# Substitutions in a nanobody against a Campylobacter BspA family protein

The target is a BspA family leucine-rich repeat surface protein from Campylobacter sp.

Target sequence: MDTSAITDMSNLFLRAKRTNFSGIESWDTSNVITMEGMFARCTRFNIPIRCWNVNSIENMESMFNGAKIFNQSLDKWRPVNLKN

Starting nanobody, numbered sequentially along the chain: QVQLVESGGGLVQPGGSLRLSCAASGITIRNKRMGWYRQAPGKQRELVARSYFGNITNYADSVKGRFTISRDNDKSTVYLQMNSLKPEDTAVYYCNIRYYDDDSDRLTDSWGQGTQVTVSS

Modelled complex:
């Protein structure tokens, strides 16, 4: 799936309870402006997304709120435009 | 019941340092946005620093390079290390947590009572 034109991923997986998020780690997120609530309440989400480009993101509010087991490294993330 | 209790404020000379603590009870803080805000007399409350999750943070321009937000999830505590303090940093500093309330399914803010920081010669 080509995600390179997507600017809004807000609430995309809100409350998703599945374990299969196969392929999202390779998404092109470079044009995404908001990921507000994207994985909120995803109690079984723990996919390695360390390499996502988050430079354009302005809003990450509640992105992992309620993602109880999420514990991946985000040390490469540089959200230089972050406002929320 | 979510409660936030700030501590560590006080009187300090310009150029000095303080470390604020905010102890949270009634909630786990992992992956929840926490922040420090401040309010000087006659001014609106303003953002100082936010901790989103992991090591992802955001700072007001006026404090970048001088202040550092950090957290200890096991102790349910968020910290603000304030270095190179200036008189304009004088304010009441408030701790905030933003979370989904399970009962109402609404994004909710809780605030502490505040701790006074005074920077004067």
């Amino acid at each position: 799936m080509d995600t390179s034109a997507i600017t809004d991923m807000s609430n995309l997986f809100l409350r998703a309870k599945r374990t299969n998020f196969s392929g999202i780690e390779s998404w092109d997120t470079s044009n995404v402006i908001t990921m507000e609530g994207m994985f909120a309440r995803c109690t079984r989400f723990n996919i390695p997304i360390r390499c996502w480009n988050v430079n354009s993101i302005e809003n990450m509010e509640s992105m992992f709120n309620g993602a109880k087991i999420f514990n991946q490294s985000l040390d490469k993330w540089r959200p230089v435009n972050l406002k929320n | 019941q979510v409660q936030l209790v700030e501590s560590g404020g006080g009187l300090v000379q310009p150029g000095g340092s303080l470390r604020l603590s905010c102890a949270a009870s009634g909630i786990t803080i992992r992956n929840k946005r926490m922040g420090w805000y401040r309010q000087a007399p006659g001014k609106q409350r303003e953002l100082v620093a936010r901790s989103y999750f992991g090591n992802i943070t955001n700072y007001a321009d006026s404090v970048k390079g001088r202040f550092t937000i950090s957290r200890d999830n096991d102790k349910s505590t968020v910290y603000l290390q304030m270095n190179s303090l200036k008189p304009e940093d004088t304010a009441v500093y408030y701790c905030n947590i933003r979370y989904y309330d399970d009962d109402s399914d609404r994004l909710t803010d809780s605030w502490g009572q505040g701790t006074q920081v005074t920077v004067s010669s």

All structures and effects described here come from computation, and none has been measured in the laboratory.

1. The first mutant carries F53->L in CDR2, and its predicted effect is negative relative to the starting design, which remains the template (the best design so far). F53 lies against a hydrophobic patch formed by target M60, M63, F64, L74 and W77. The mutant cannot be placed reliably on the target, so we can only infer that leucine is too small to cover what the ring covers.

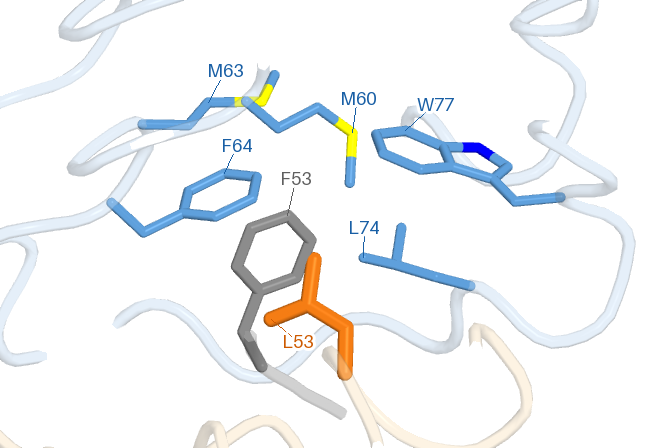
F53->L beside target M60, M63, F64, L74 and W77, with the old side chain in gray, the new one in orange and target residues in blue. Each close-up shows one of several predicted models, with close polar atoms joined by dashes; only those that persist from model to model count as bonds in the text.

2. D105->Q, in CDR3, also has a negative predicted effect and is dropped. The aspartate forms salt bridges with target R15 and R41. There is no dependable model of the mutant complex, but a neutral amide cannot balance those arginines, which is the likely cost.

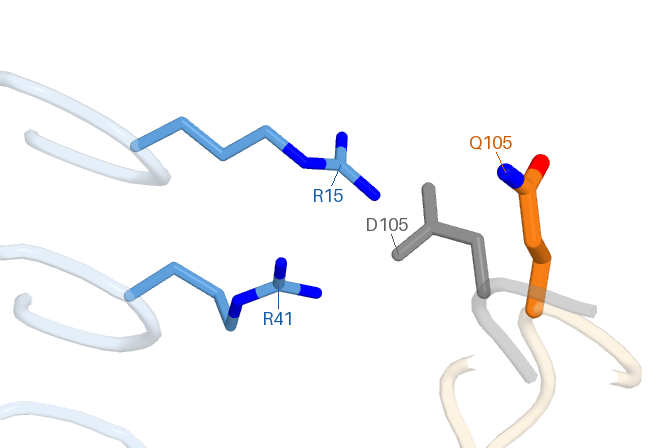
D105->Q with target R15 and R41.

3. With N31->V in CDR1, the predicted effect is negative, and the template stands. N31 rests against target F64 and hydrogen bonds to the backbone of A67 and F70. How the mutant would sit is uncertain, although valine has no side-chain group that could make such bonds.

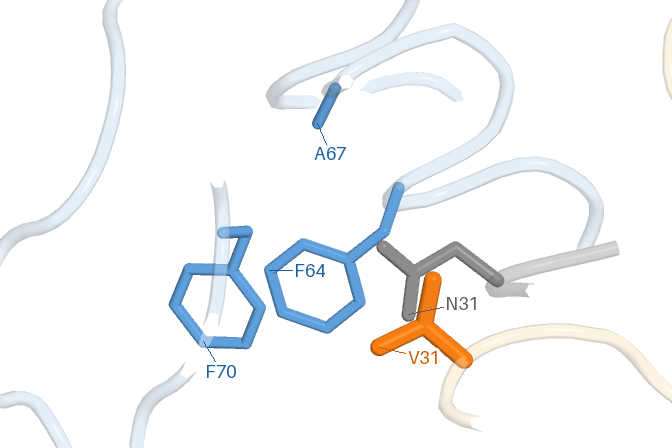
N31->V near target F64, A67 and F70.

4. Y100->R in CDR3 has a positive predicted effect, and this mutant becomes the template. The tyrosine lies against target A40, R41 and N65. Arginine finds other partners on the target: a salt bridge with E36, hydrogen bonds to N11 and S62, packing against L14 and S62, and a bond from its own backbone to R41. Elsewhere, binder R30 takes over from N31 in bonding to the backbone of target F70, the backbone of binder D101 gains a bond to target R41, and that of binder R98 loses its bond to target N65. The new polar contacts plausibly outweigh the losses in this background.

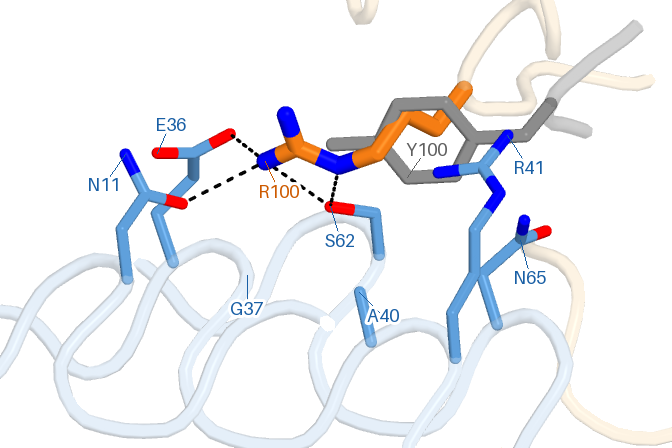
Y100->R among target N11, E36, A40, R41, S62 and N65.

5. Combining N31->Y with R100->H gives a strongly negative predicted effect, and neither is kept. In the template, N31 touches target F64 while R100 reaches target N11, E36 and S62. The mutant has no trustworthy placement. Tyrosine may be too bulky, and histidine is shorter than arginine and mostly uncharged, but the two costs cannot be separated.

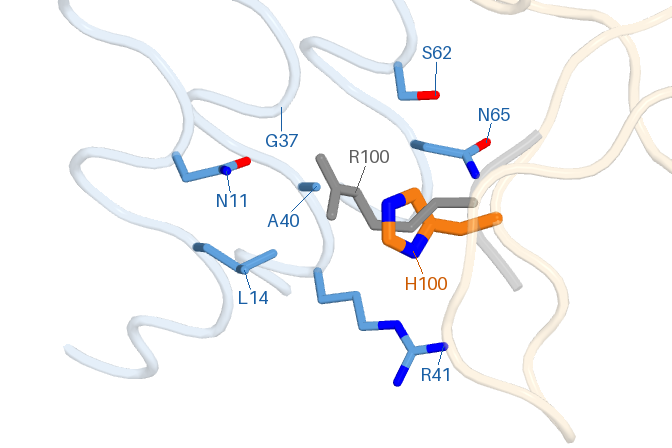
R100->H with target N11, L14, A40, R41, S62 and N65.

6. For R33->E in CDR1 together with R100->F, the predicted effect is positive, and both enter the template. Position 33 trades its salt bridge with target E61 for hydrogen bonds to target N65 and the backbone of S62. F100 gives up the arginine's polar network and settles against target A40, R41 and N65, as the original tyrosine does. Binder Y52 gains contact with target M60 and the N84 backbone, and binder F53 with target F70. Binder N31, K32 and R50 lose their respective contacts with target F64, N65 and K83. With so much shifting, this mutant alone cannot tell us which substitution helps.

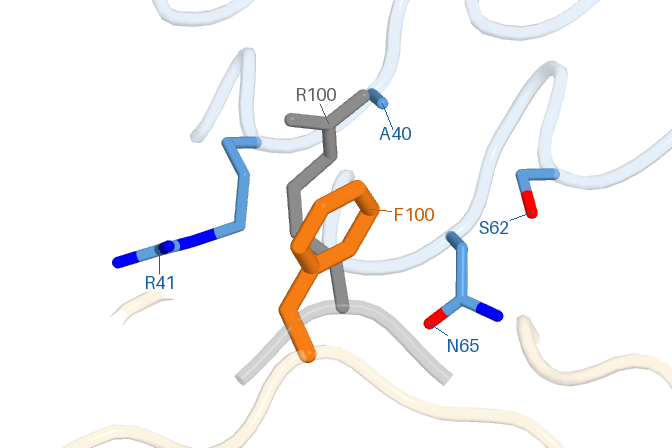
R100->F with target A40, R41, S62 and N65, the old binder superimposed on the new pose.

7. The predicted effect of G54->A in CDR2 is positive, and the alanine is carried forward. Glycine only grazes target L74, whereas the added methyl group packs against it, probably extending the hydrophobic contact beside binder F53. CDR1 adjusts too: N31 regains target F64 and makes a backbone-to-backbone hydrogen bond with N65, while R30 moves from the backbone of target K68 and F70 to N71. F53 loses its contact with target F70.

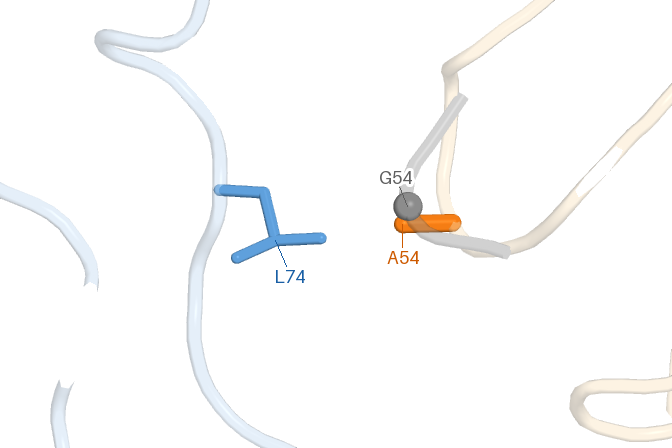
G54->A next to target L74.

8. N58->D in CDR2 and D105->N together have a negative predicted effect, so the template is unchanged. N58 touches target L82 and hydrogen bonds to the backbone of L82 and K83, whereas D58 simply rests against target N84. D105 has salt bridges with target R15 and R41 and a backbone bond to R15, but N105 offers only a hydrogen bond to R41. Binder L47 and Y59 pick up target N84 as binder Y52 lets go of it. Either substitution could account for the decline.

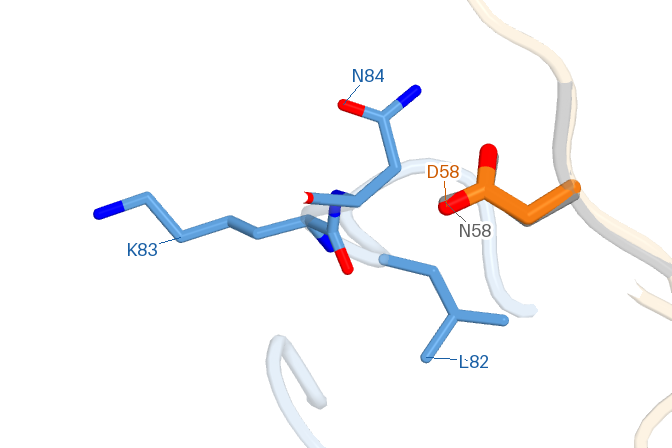
N58->D beside target L82, K83 and N84.

9. E33->R restores the starting residue, with a strongly negative predicted effect, so E33 stays. Arginine recovers its salt bridge with target E61 but forfeits the hydrogen bonds to target S62 and N65. Binder R50 also loses its own salt bridge with E61, and binder Y52 comes off target M60. The two arginines seem to compete for the same carboxylate, so an attractive charge pair can cost more than it adds.

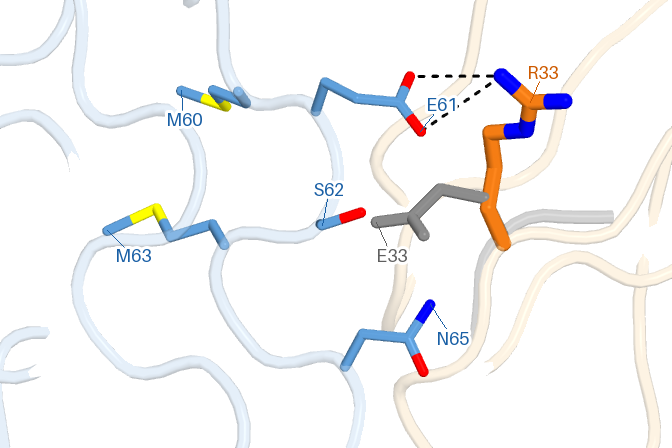
E33->R with target M60, E61, S62, M63 and N65.

10. For R30->Q in CDR1, the predicted effect is about neutral, and the template keeps R30. A hydrogen bond to target N71 gives way to one with the backbone of target F70. This looks like an even exchange and suggests that the positive charge matters little here.

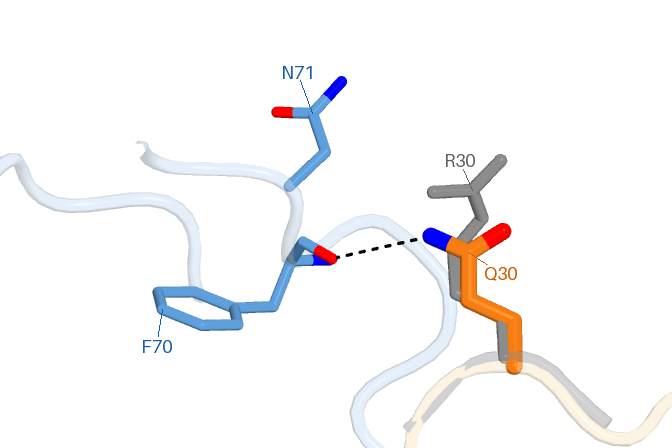
R30->Q near target F70 and N71.

11. F100->R has a strongly negative predicted effect and is not retained. Arginine again pairs with target E36 and hydrogen bonds to S62, and the backbone of binder D102 gains a bond to target R41. Contact with target A40 survives, but the ring's packing against R41 and N65 does not. Arginine outdoes tyrosine in mutant 4 yet falls well short of phenylalanine here. Perhaps the ring fits better without a hydroxyl, or perhaps binder E33 and A54 change what this position needs; the contacts do not settle it.

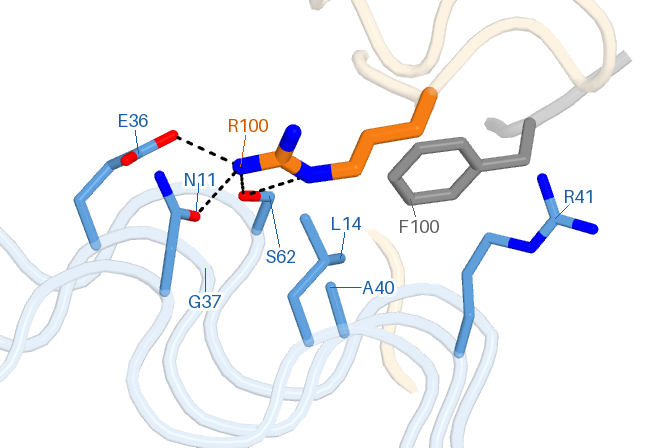
F100->R among target N11, L14, E36, A40, R41 and S62.

12. D101->N in CDR3 has essentially no predicted effect, and the template is left alone. Neither residue makes a lasting contact with the target, which probably explains why this charge is dispensable.

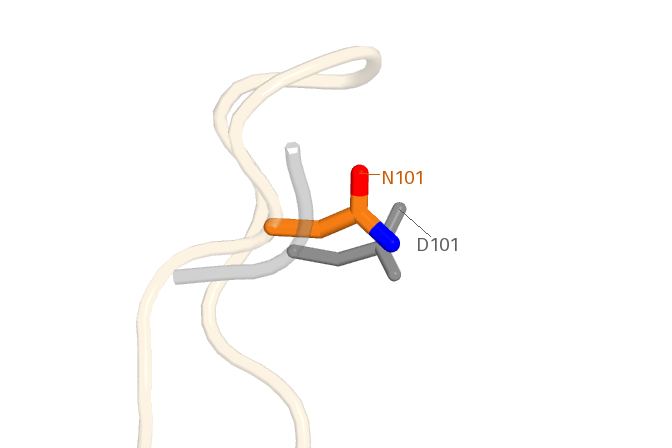
D101->N, with no target residue near enough to be drawn.

13. When T57->I in CDR2 is paired with D105->N, the predicted effect is strongly negative, and both are discarded. T57 only brushes target L82, and isoleucine finds no stable partner. N105 again replaces the salt bridges to target R15 and R41 with a hydrogen bond to R41. In addition, binder E33 comes close to the like-charged target E61, binder N31 loses its backbone bond to target N65, and binder Y52 leaves target N84. Harm from removing the charge at 105 would agree with mutants 2 and 8, although I57 may contribute.

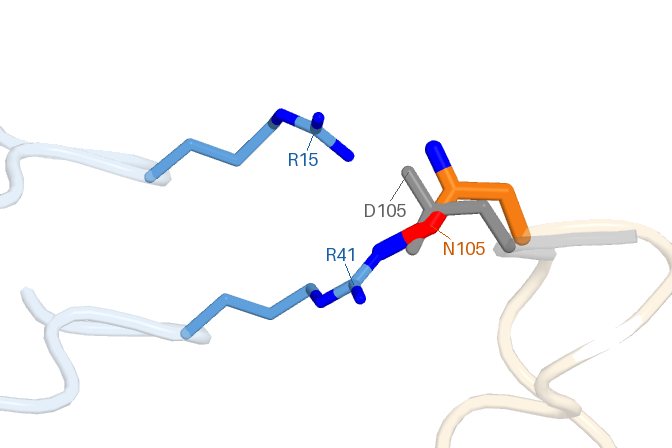
D105->N with target R15 and R41.

14. Y52->K in CDR2 gives a strongly negative predicted effect, so the tyrosine remains. Lysine touches the same target residues, M60, L82 and N84, so its partners alone do not explain the result. The visible losses are in CDR1, where N31, K32 and E33 each lose a contact with target N65. The rigid ring may hold the binder in an orientation that a flexible, charged chain cannot maintain.

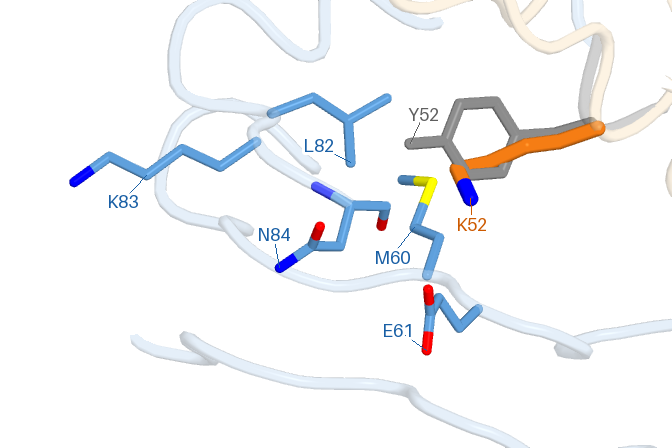
Y52->K beside target M60, E61, L82, K83 and N84.

15. The predicted effect of E33->R with N58->A is strongly negative, and the template holds. As in mutant 9, R33 pairs with target E61 in place of the bonds to S62 and N65, while binder R50 loses E61 and binder Y52 loses target M60. A58 has no amide to bond to the backbone of target L82 and K83, and makes no persistent contact. Since E33->R is very damaging alone, the alanine's share is unknown.

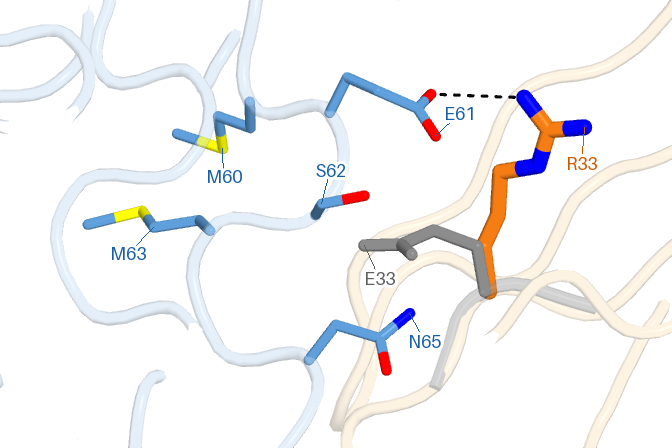
E33->R near target M60, E61, S62, M63 and N65.

16. N31->Q lengthens the side chain by one methylene, and the predicted effect is strongly negative, so N31 is kept. Asparagine lies against target F64 and hydrogen bonds to the target backbone at N65, A67 and F70. Glutamine instead rests on target A67 and K68 and bonds to the K68 backbone. Binder R30 loses target N71, and binder F53 slips from target M60 and M63 toward F70. The amide apparently has to sit at just the reach that asparagine provides.

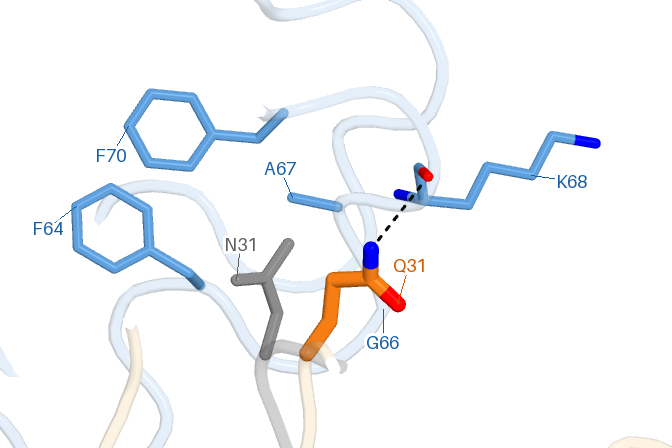
N31->Q with target F64, G66, A67, K68 and F70.

The best design overall is mutant 7, which differs from the start by R33->E, G54->A and Y100->F. Their combined predicted effect is strongly positive, and the interface is modelled with confidence.

Final sequence: QVQLVESGGGLVQPGGSLRLSCAASGITIRNKEMGWYRQAPGKQRELVARSYFANITNYADSVKGRFTISRDNDKSTVYLQMNSLKPEDTAVYYCNIRYFDDDSDRLTDSWGQGTQVTVSS

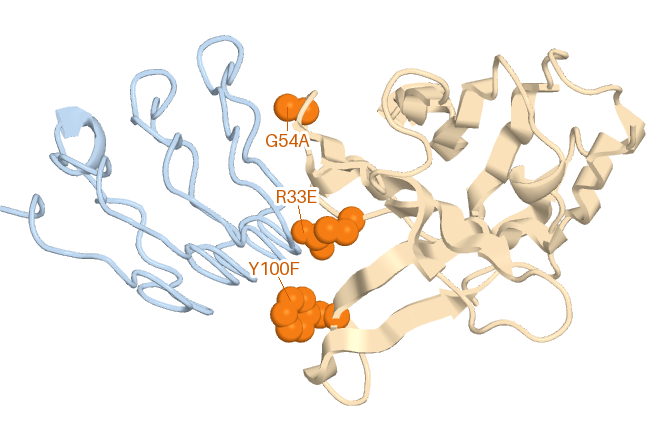
The whole final complex, with the target in pale blue, the binder in pale orange and the side chains that differ from the start as orange spheres.

Against this target, the predictions favor a hydrophobic centre in CDR2. Binder F53 covers target M60, M63, F64, L74 and W77, with A54 against L74, I56 against target W77 and P79, and the ring of Y52 against target M60, L82 and N84. In CDR3 they favor phenylalanine at 100, against target A40, R41 and N65, and a carboxylate at 105 for target R15 and R41.

Around these sit polar side chains of suitable length. Binder N31 bonds to the target backbone, E33 engages target S62 and N65, and target E61 is left to binder R50 and R98. Binder N58 bonds to the backbone of target L82 and K83, though it is never varied alone. Binder positions 30 and 101 tolerate the neutral amides tried there. The predictions argue against replacing the rings at 52, 53 or 100 in this design, neutralizing 105, putting a branched or longer side chain at 31, or returning arginine to 33.